Mutations at the interface of a nanobody and a GntR family regulator

The target was a GntR family transcriptional regulator from Eubacteriales, and the sequence used may represent a single domain of it.

Target sequence: MFSIDFRNPKPIYEQLSDSIEKLAIKGILKPDEQLPSVRQLAMELSINPNTIQRAYTALESKGITYSVKGRGSFICPNCKDAINNRLENIKNEIQKLVYEARDIGATDDLISSWIK

The binder was a nanobody (VHH) of 126 residues.

Starting sequence: QVQLQESGGGLVAAGGSLRLSCAASGNISRVLERGWYRQAPGKERELVASISRGGRTNYADSVKGRFTISRDNAKNTVYLAMASLKPEDTAVYYCAASPRFTFKPSLITEETFDYWGQGTQVTVSS

Backbone model:
């Protein structure tokens, strides 16, 4: 999904950060490409700049973008670390769910059968 | 619900000009993209131009430099000024609106748009 949709129940800051992340991973947003300023994008979407700032902050913490003081936000040239970090977070969430399943009685065979 | 009404179509000689209007009504507060599509007989509907709430525009290569999309926020109306018209521009022109915003305008597709007008005929005589 590469668009922002106000009808979607997902928070706008999350839609924006997910959209930019996917575009960067696919190479549609190129290395070192400058993102629109927080103010410009807030005007475009007619939303609070803090929402845009939250999305940009999340992207930077994930290693998808970097900031240059006085110049704005840019796509990181090497997104492999960001992909690996996302996969590690997914792994941890899977492990938590597996722990929960075992705690209520699931066997290892049952849990393994859920994976194709 | 969003209702769209086109006006301004008609017959015009090649090289001439025409201005289409699209008035929007209903629940328009979250309309983020407005656009014009056209469909010639026997052809698929194609994007002509789009404009975002913030004024970012996108044009099909075939109309760049000849057509201009604009908006009047006070009237909730989007315009398509068409100049240097060619017989190839003959089509039914549809206005469209979307509650979606696409980060790169080049990713806008027909499926981006949820609301459509009924169309207005533009005929360019040779």
């Amino acid at each position: 999904m590469f668009s922002i949709d106000f009808r979607n129940p997902k928070p706008i800051y999350e839609q924006l950060s997910d959209s930019i992340e996917k575009l960067a991973i696919k190479g549609i947003l190129k290395p070192d490409e400058q993102l629109p300023s927080v103010r410009q994008l807030a005007m475009e979407l007619s939303i609070n700049p803090n929402t845009i700032q939250r999305a940009y902050t999340a992207l930077e913490s994930k290693g998808i973008t970097y900031s240059v003081k006085g110049r704005g936000s840019f796509i990181c040239p090497n997104c492999k670390d960001a992909i690996n970090n996302r996969l590690e977070n997914i792994k941890n969430e899977i492990q938590k769910l597996v722990y929960e399943a075992r705690d209520i009685g699931a066997t290892d065979d049952l849990i393994s059968s859920w994976i194709k | 619900q969003v209702q769209l009404q086109e006006s301004g179509g008609g017959l015009v000689a090649a090289g001439g000009s025409l201005r289409l209007s699209c008035a929007a009504s209903g629940n328009i507060s979250r309309v983020l993209e407005r656009g014009w599509y056209r469909q010639a007989p026997g052809k698929e509907r194609e994007l002509v131009a789009s404009i975002s709430r913030g004024g970012r525009t996108n044009y099909a290569d075939s109309v760049k430099g000849r057509f201009t999309i604009s908006r009047d926020n006070a009237k909730n109306t989007v315009y398509l000024a068409m100049a240097s018209l060619k017989p190839e521009d003959t089509a039914v022109y549809y206005c469209a609106a979307s509650p979606r915003f696409t980060f790169k305008p080049s990713l806008i597709t027909e499926e981006t748009f949820d609301y459509w007008g009924q169309g207005t005929q533009v005929t360019v005589s040779s």

Residues are numbered sequentially along each chain, without an antibody numbering scheme. The site on the target comprised an N-terminal loop (F2 to R7), a hydrophobic surface including I20, L23, P36, L41 and L45, and the acidic residues E33 and E44. All structures and effects on binding were computed rather than measured, and may be mistaken. Each mutant was made from and compared with the template, meaning the best design so far, which was initially the starting nanobody.

1. F101→I and D114→N were made together in CDR3. F101 had lain against target I4, L41, E44 and L45, with a backbone hydrogen bond to I4, while D114 had formed a salt bridge with target R7. The mutant was predicted to bind worse. It could not be placed reliably on the target, and the loss of the aromatic ring, the negative charge or both may have been responsible.

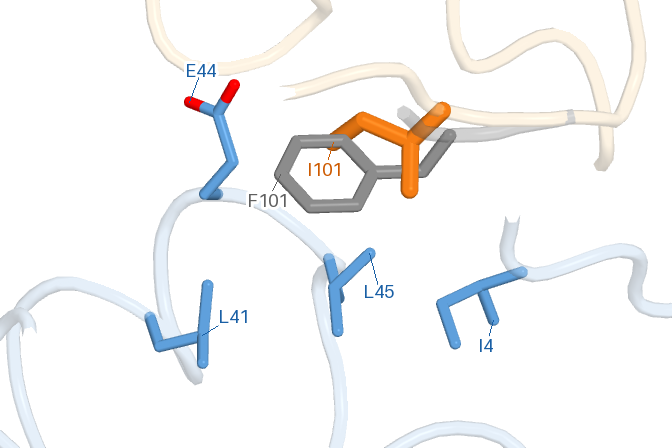
F101→I laid onto the template's pose, with the old side chain in gray, the new one in orange and target I4, L41, E44 and L45 in blue. Each close-up shows one of several predicted models, with close polar atoms joined by dashes; the description keeps to bonds found in a majority of the models.

2. R30→E changed a CDR1 residue that rested on target F6, and F103→P a CDR3 residue that covered target I20, L23, P36 and L41. A large predicted loss followed, with no dependable pose. Proline probably covered the hydrophobic surface poorly and constrained the loop, although the charge reversal could also have contributed.

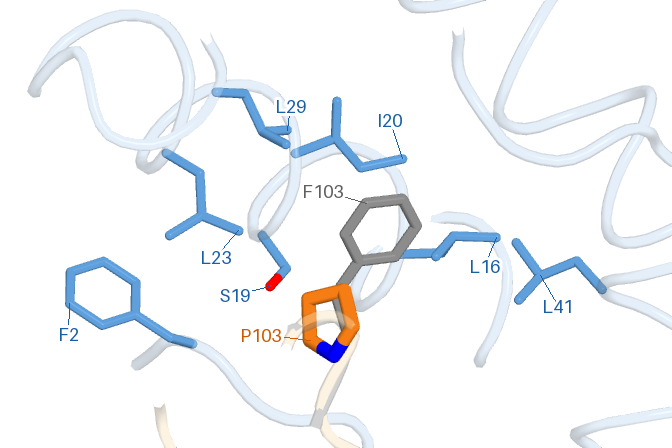
F103→P laid onto the template's pose, with target F2, L16, S19, I20, L23, L29 and L41.

3. G54→D added a side chain in CDR2, where the glycine backbone had hydrogen-bonded to target E44. The modelled interaction became much weaker, and the binding geometry was uncertain. Repulsion between aspartate and E44 was a likely cause, though the loop may also have needed the small size and flexibility of glycine.

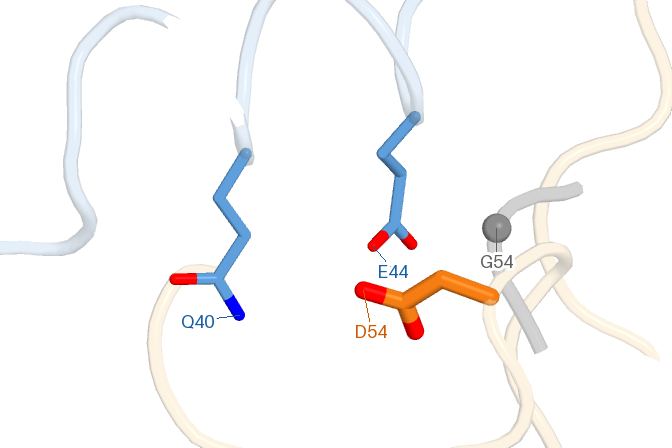
G54→D beside target Q40 and E44.

4. T102→S removed a methyl group from a CDR3 residue that only grazed target F2 and S3. Predicted binding was essentially unchanged, and the template was kept. Serine still brushed S3, suggesting that the methyl group had contributed little.

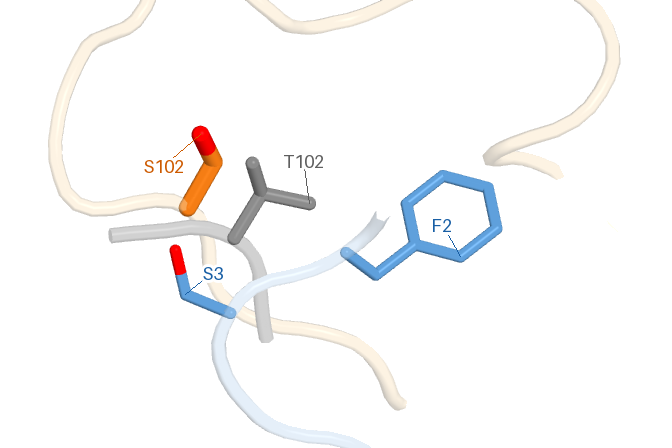
T102→S with target F2 and S3.

5. S52→I and R53→A in CDR2 were combined with T102→S. S52 had hydrogen-bonded to target E44, whereas R53 had only skimmed target E44 and S46, and T102 target F2 and S3. This mutant greatly underperformed in silico and gave no reliable pose. Since T102→S had been neutral alone, the CDR2 mutations were the likelier cause, perhaps through loss of the serine hydroxyl that bonded to E44.

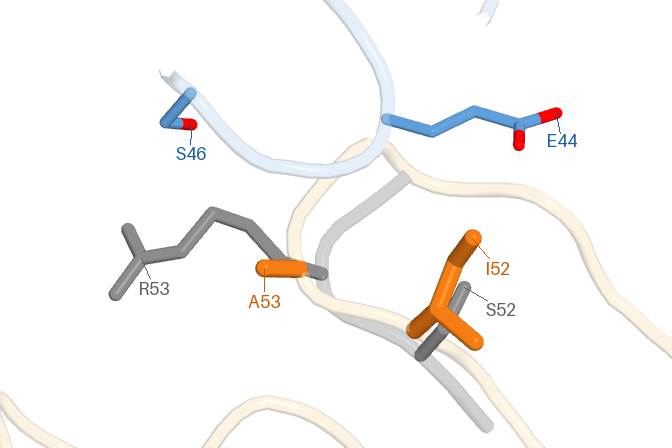
R53→A and S52→I near target E44 and S46.

6. R56→K altered a CDR2 residue that lay against target E44 in a salt bridge, and P99→M a CDR3 residue in contact with target R7. The modelled interaction was about as strong as before, so neither mutation was retained. K56 had no persistent contact, and M99 only brushed target I4 to R7. The R56 salt bridge thus appeared dispensable, unless methionine had offset its loss.

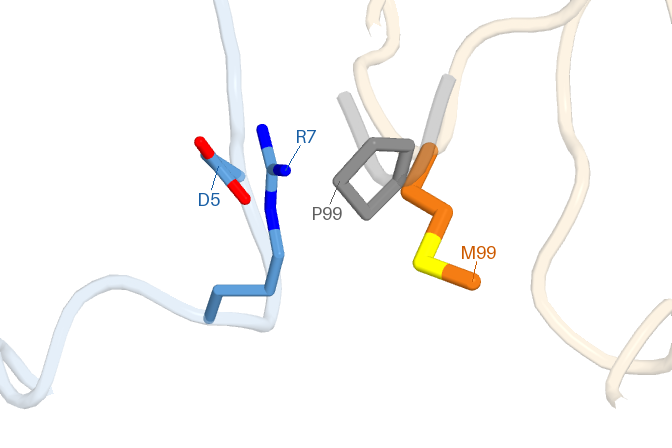
P99→M with target D5 and R7.

7. G55→D, F101→L and D114→Y were introduced together. G55 had been in marginal contact with target E44, F101 had sat among target I4, L41, E44 and L45, and D114 had paired with target R7. The mutant was predicted to bind far worse, and its contacts could not be assigned. An acid near E44, the missing ring at position 101 and the loss of R7's partner were all plausible causes.

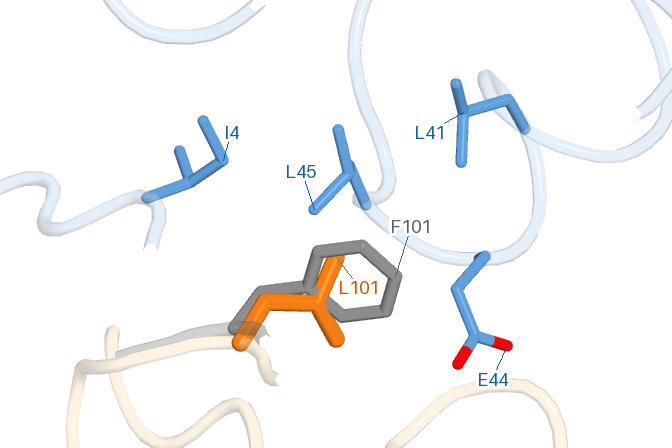
F101→L laid onto the template's pose, among target I4, L41, E44 and L45.

8. R53→E, G54→K and R56→N all fell in CDR2. R53 had lightly touched target E44 and S46, while G54 and R56 had held E44 by a backbone hydrogen bond and a salt bridge, respectively. The predicted loss was large, and no trustworthy pose emerged. Both charges at position 54 had now accompanied losses, consistent with a need for glycine, although the new acid at position 53 may also have repelled E44.

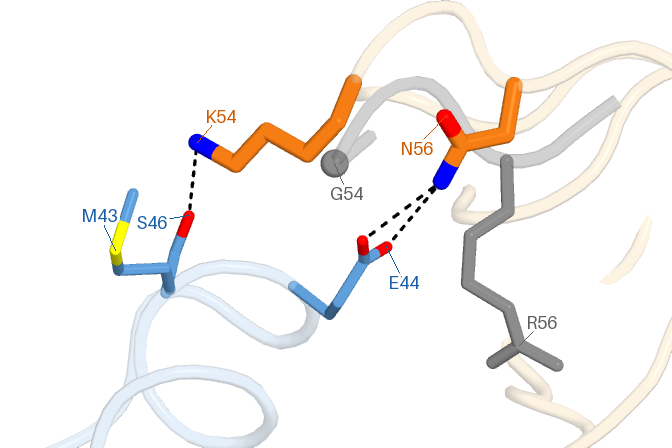
G54→K and R56→N with target M43, E44 and S46.

9. L32→S in CDR1 and P99→Y in CDR3 replaced residues that leaned on target F6 and R7, respectively. The mutant underperformed the template in silico and could not be positioned with confidence. Serine may have given up useful hydrophobic contact with F6, or tyrosine may have been too bulky beside R7.

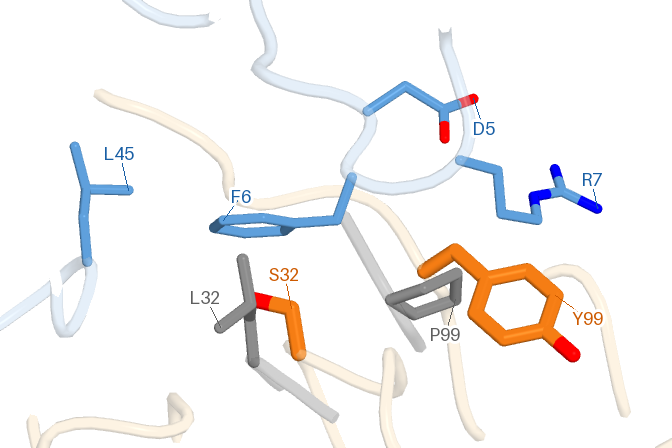
P99→Y and L32→S with target D5, F6, R7 and L45.

10. F103→L and K104→R changed neighbours in CDR3. F103 had covered target I20, L23, P36 and L41, while K104 had touched target L29, hydrogen-bonded to the I28 backbone and paired with E33. There was no appreciable predicted change, and the template stayed. L103 reached the same residues, and R104 kept both polar interactions but not the L29 contact. Preserving hydrophobicity at one position and charge at the other seemed sufficient.

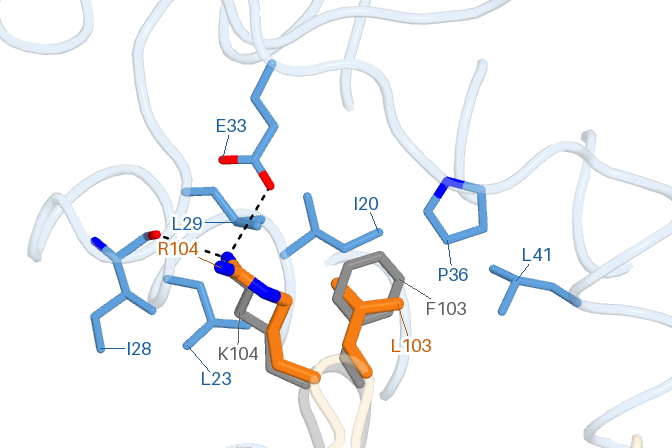
F103→L and K104→R with target I20, L23, I28, L29, E33, P36 and L41.

11. F101→Y added a hydroxyl to the ring lying against target I4, L41, E44 and L45. The modelled interaction became stronger, and this mutant became the template. Tyrosine preserved those contacts and the backbone bond to I4, while binder R56 lost its salt bridge to target E44. The contacts did not explain the gain, though a ring with a polar tip may suit this partly polar surface.

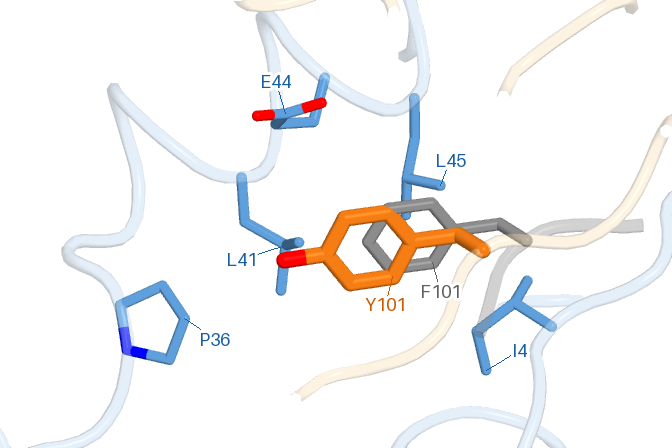
F101→Y among target I4, P36, L41, E44 and L45.

12. R53→Q and P99→L were made in the new template, where R53 rested on target E44 and S46, and P99 on target R7. The mutant outperformed the template in silico, and both mutations were carried forward. Q53 remained against E44 and L99 against R7, so no new partner accounted for the gain. Leucine may have fitted the aliphatic stem of R7 better, but neither mutation was tested alone.

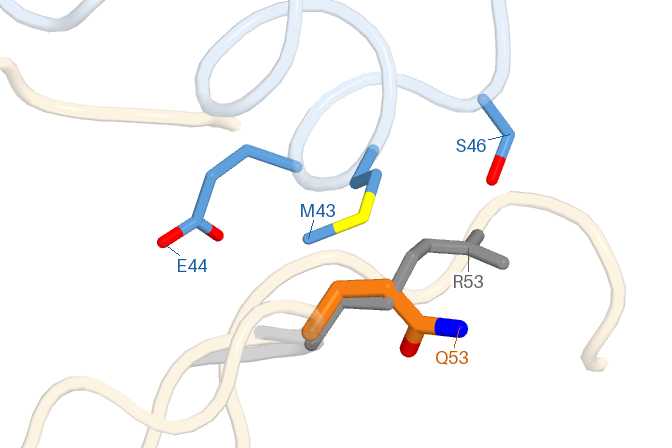
R53→Q beside target M43, E44 and S46.

13. L99→Q, R100→T and L107→V were combined in CDR3. L99 had contacted target R7 and L107 target L23, while R100 had formed a salt bridge with target D5, close to the like charge of R7. Predicted binding was far worse. The pose shifted: Q99 only grazed target S3 and V107 target M1, while T100 lay on target M1 and F2. Binder Y101 moved its backbone bond from target I4 to F2, and binder L32 left target F6. Together, the replaced residues had probably kept CDR3 in register with the N-terminal loop.

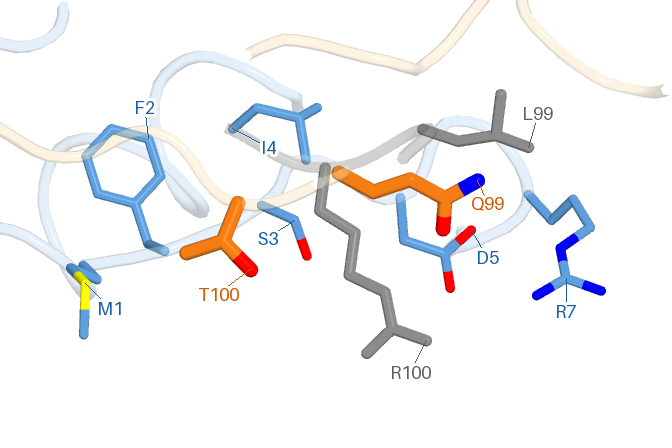
R100→T and L99→Q along target M1, F2, S3, I4, D5 and R7.

14. R100→K, T102→V and F103→L were also made in CDR3. In the template, R100 paired with target D5, T102 skimmed target F2 and S3, and F103 lay on target I4, L16, S19, I20 and L23. The result was a predicted gain, and the mutant became the template. K100 rested on S3 and D5 without the salt bridge, still near target R7. V102 remained peripheral, and L103 covered target I20, L23, P36 and L41. Elsewhere, binder Q53 gained a hydrogen bond to target S46 and binder L107 a contact with target F2, while binder K104 lost its bond to target I28. The benefit may have come from a collective repacking and could not be assigned to one mutation.

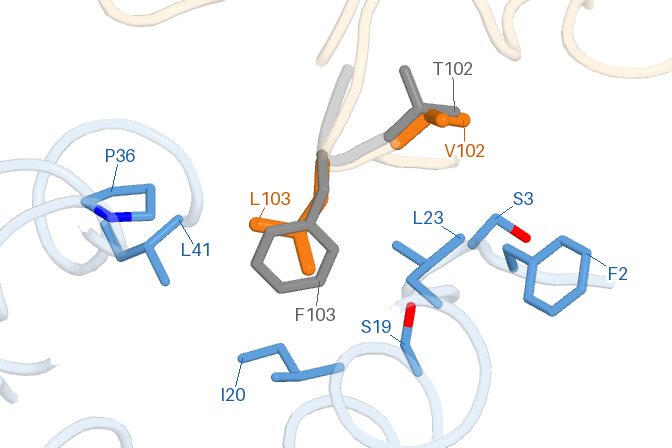
F103→L and T102→V with target F2, S3, S19, I20, L23, P36 and L41.

15. S52→Y replaced the CDR2 serine that hydrogen-bonded to target E44. The modelled interaction weakened greatly, and the template was kept. Y52 lay against E44 without that bond, and the backbone bond from binder G54 was also lost. E44 instead gained a salt bridge with binder R56 and a hydrogen bond with binder Y101. The ring probably disrupted a close fit around E44 that these new interactions could not replace.

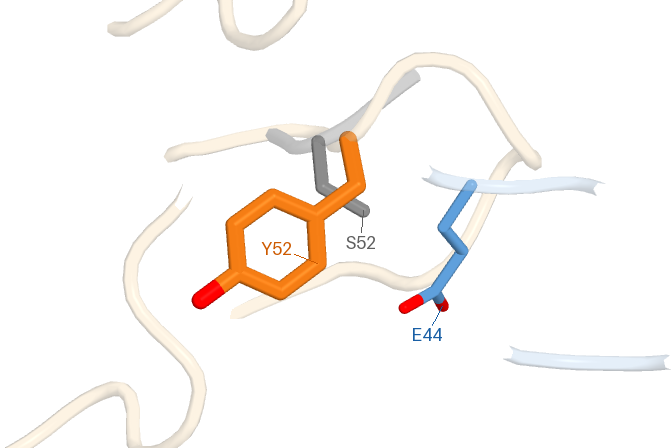
S52→Y beside target E44.

The best design was mutant 14, which carried R53→Q, P99→L, R100→K, F101→Y, T102→V and F103→L. It was predicted to bind far better than the starting nanobody, and its interface was modelled with confidence.

Final sequence: QVQLQESGGGLVAAGGSLRLSCAASGNISRVLERGWYRQAPGKERELVASISQGGRTNYADSVKGRFTISRDNAKNTVYLAMASLKPEDTAVYYCAASLKYVLKPSLITEETFDYWGQGTQVTVSS

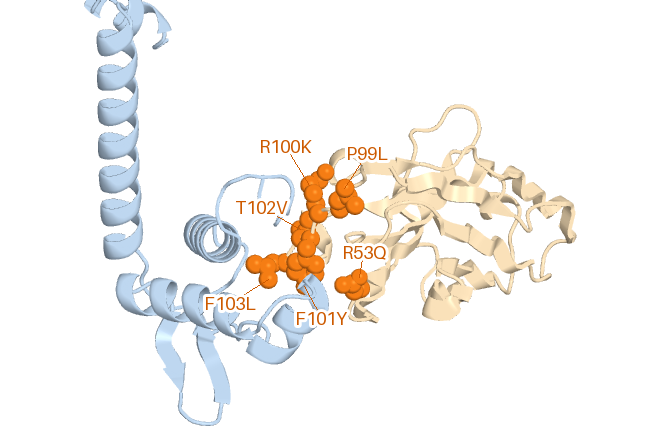
The final complex, with the target in pale blue, the binder in pale orange and the side chains that differ from the start as orange spheres.

Overall, the predictions favored an interface centred on CDR3. Binder position 101 was best served by tyrosine, with its ring among target I4, L41, E44 and L45 and its backbone bonded to I4. Position 103 accepted leucine or phenylalanine on the hydrophobic surface around target I20 and L23. In CDR2, the predictions favored the small residues S52 and G54, both hydrogen-bonded to target E44, whereas a salt bridge to E44 appeared unnecessary.

Around this core, the favored design placed leucines at binder positions 32, 99 and 107 against target F6, R7 and L23, respectively. It also had basic residues at 100 and 104 near target D5 and E33, and an acid at 114 opposite target R7. These preferences were less certain, because the positions were only changed in combination. Binder position 102 tolerated serine, threonine or valine. The predictions argued most directly against a bulky residue at 52 or an acid at 54. More tentatively, they disfavored other acids near target E44, aliphatic residues at 101, proline at 103, and smaller or more polar replacements for the supporting leucines.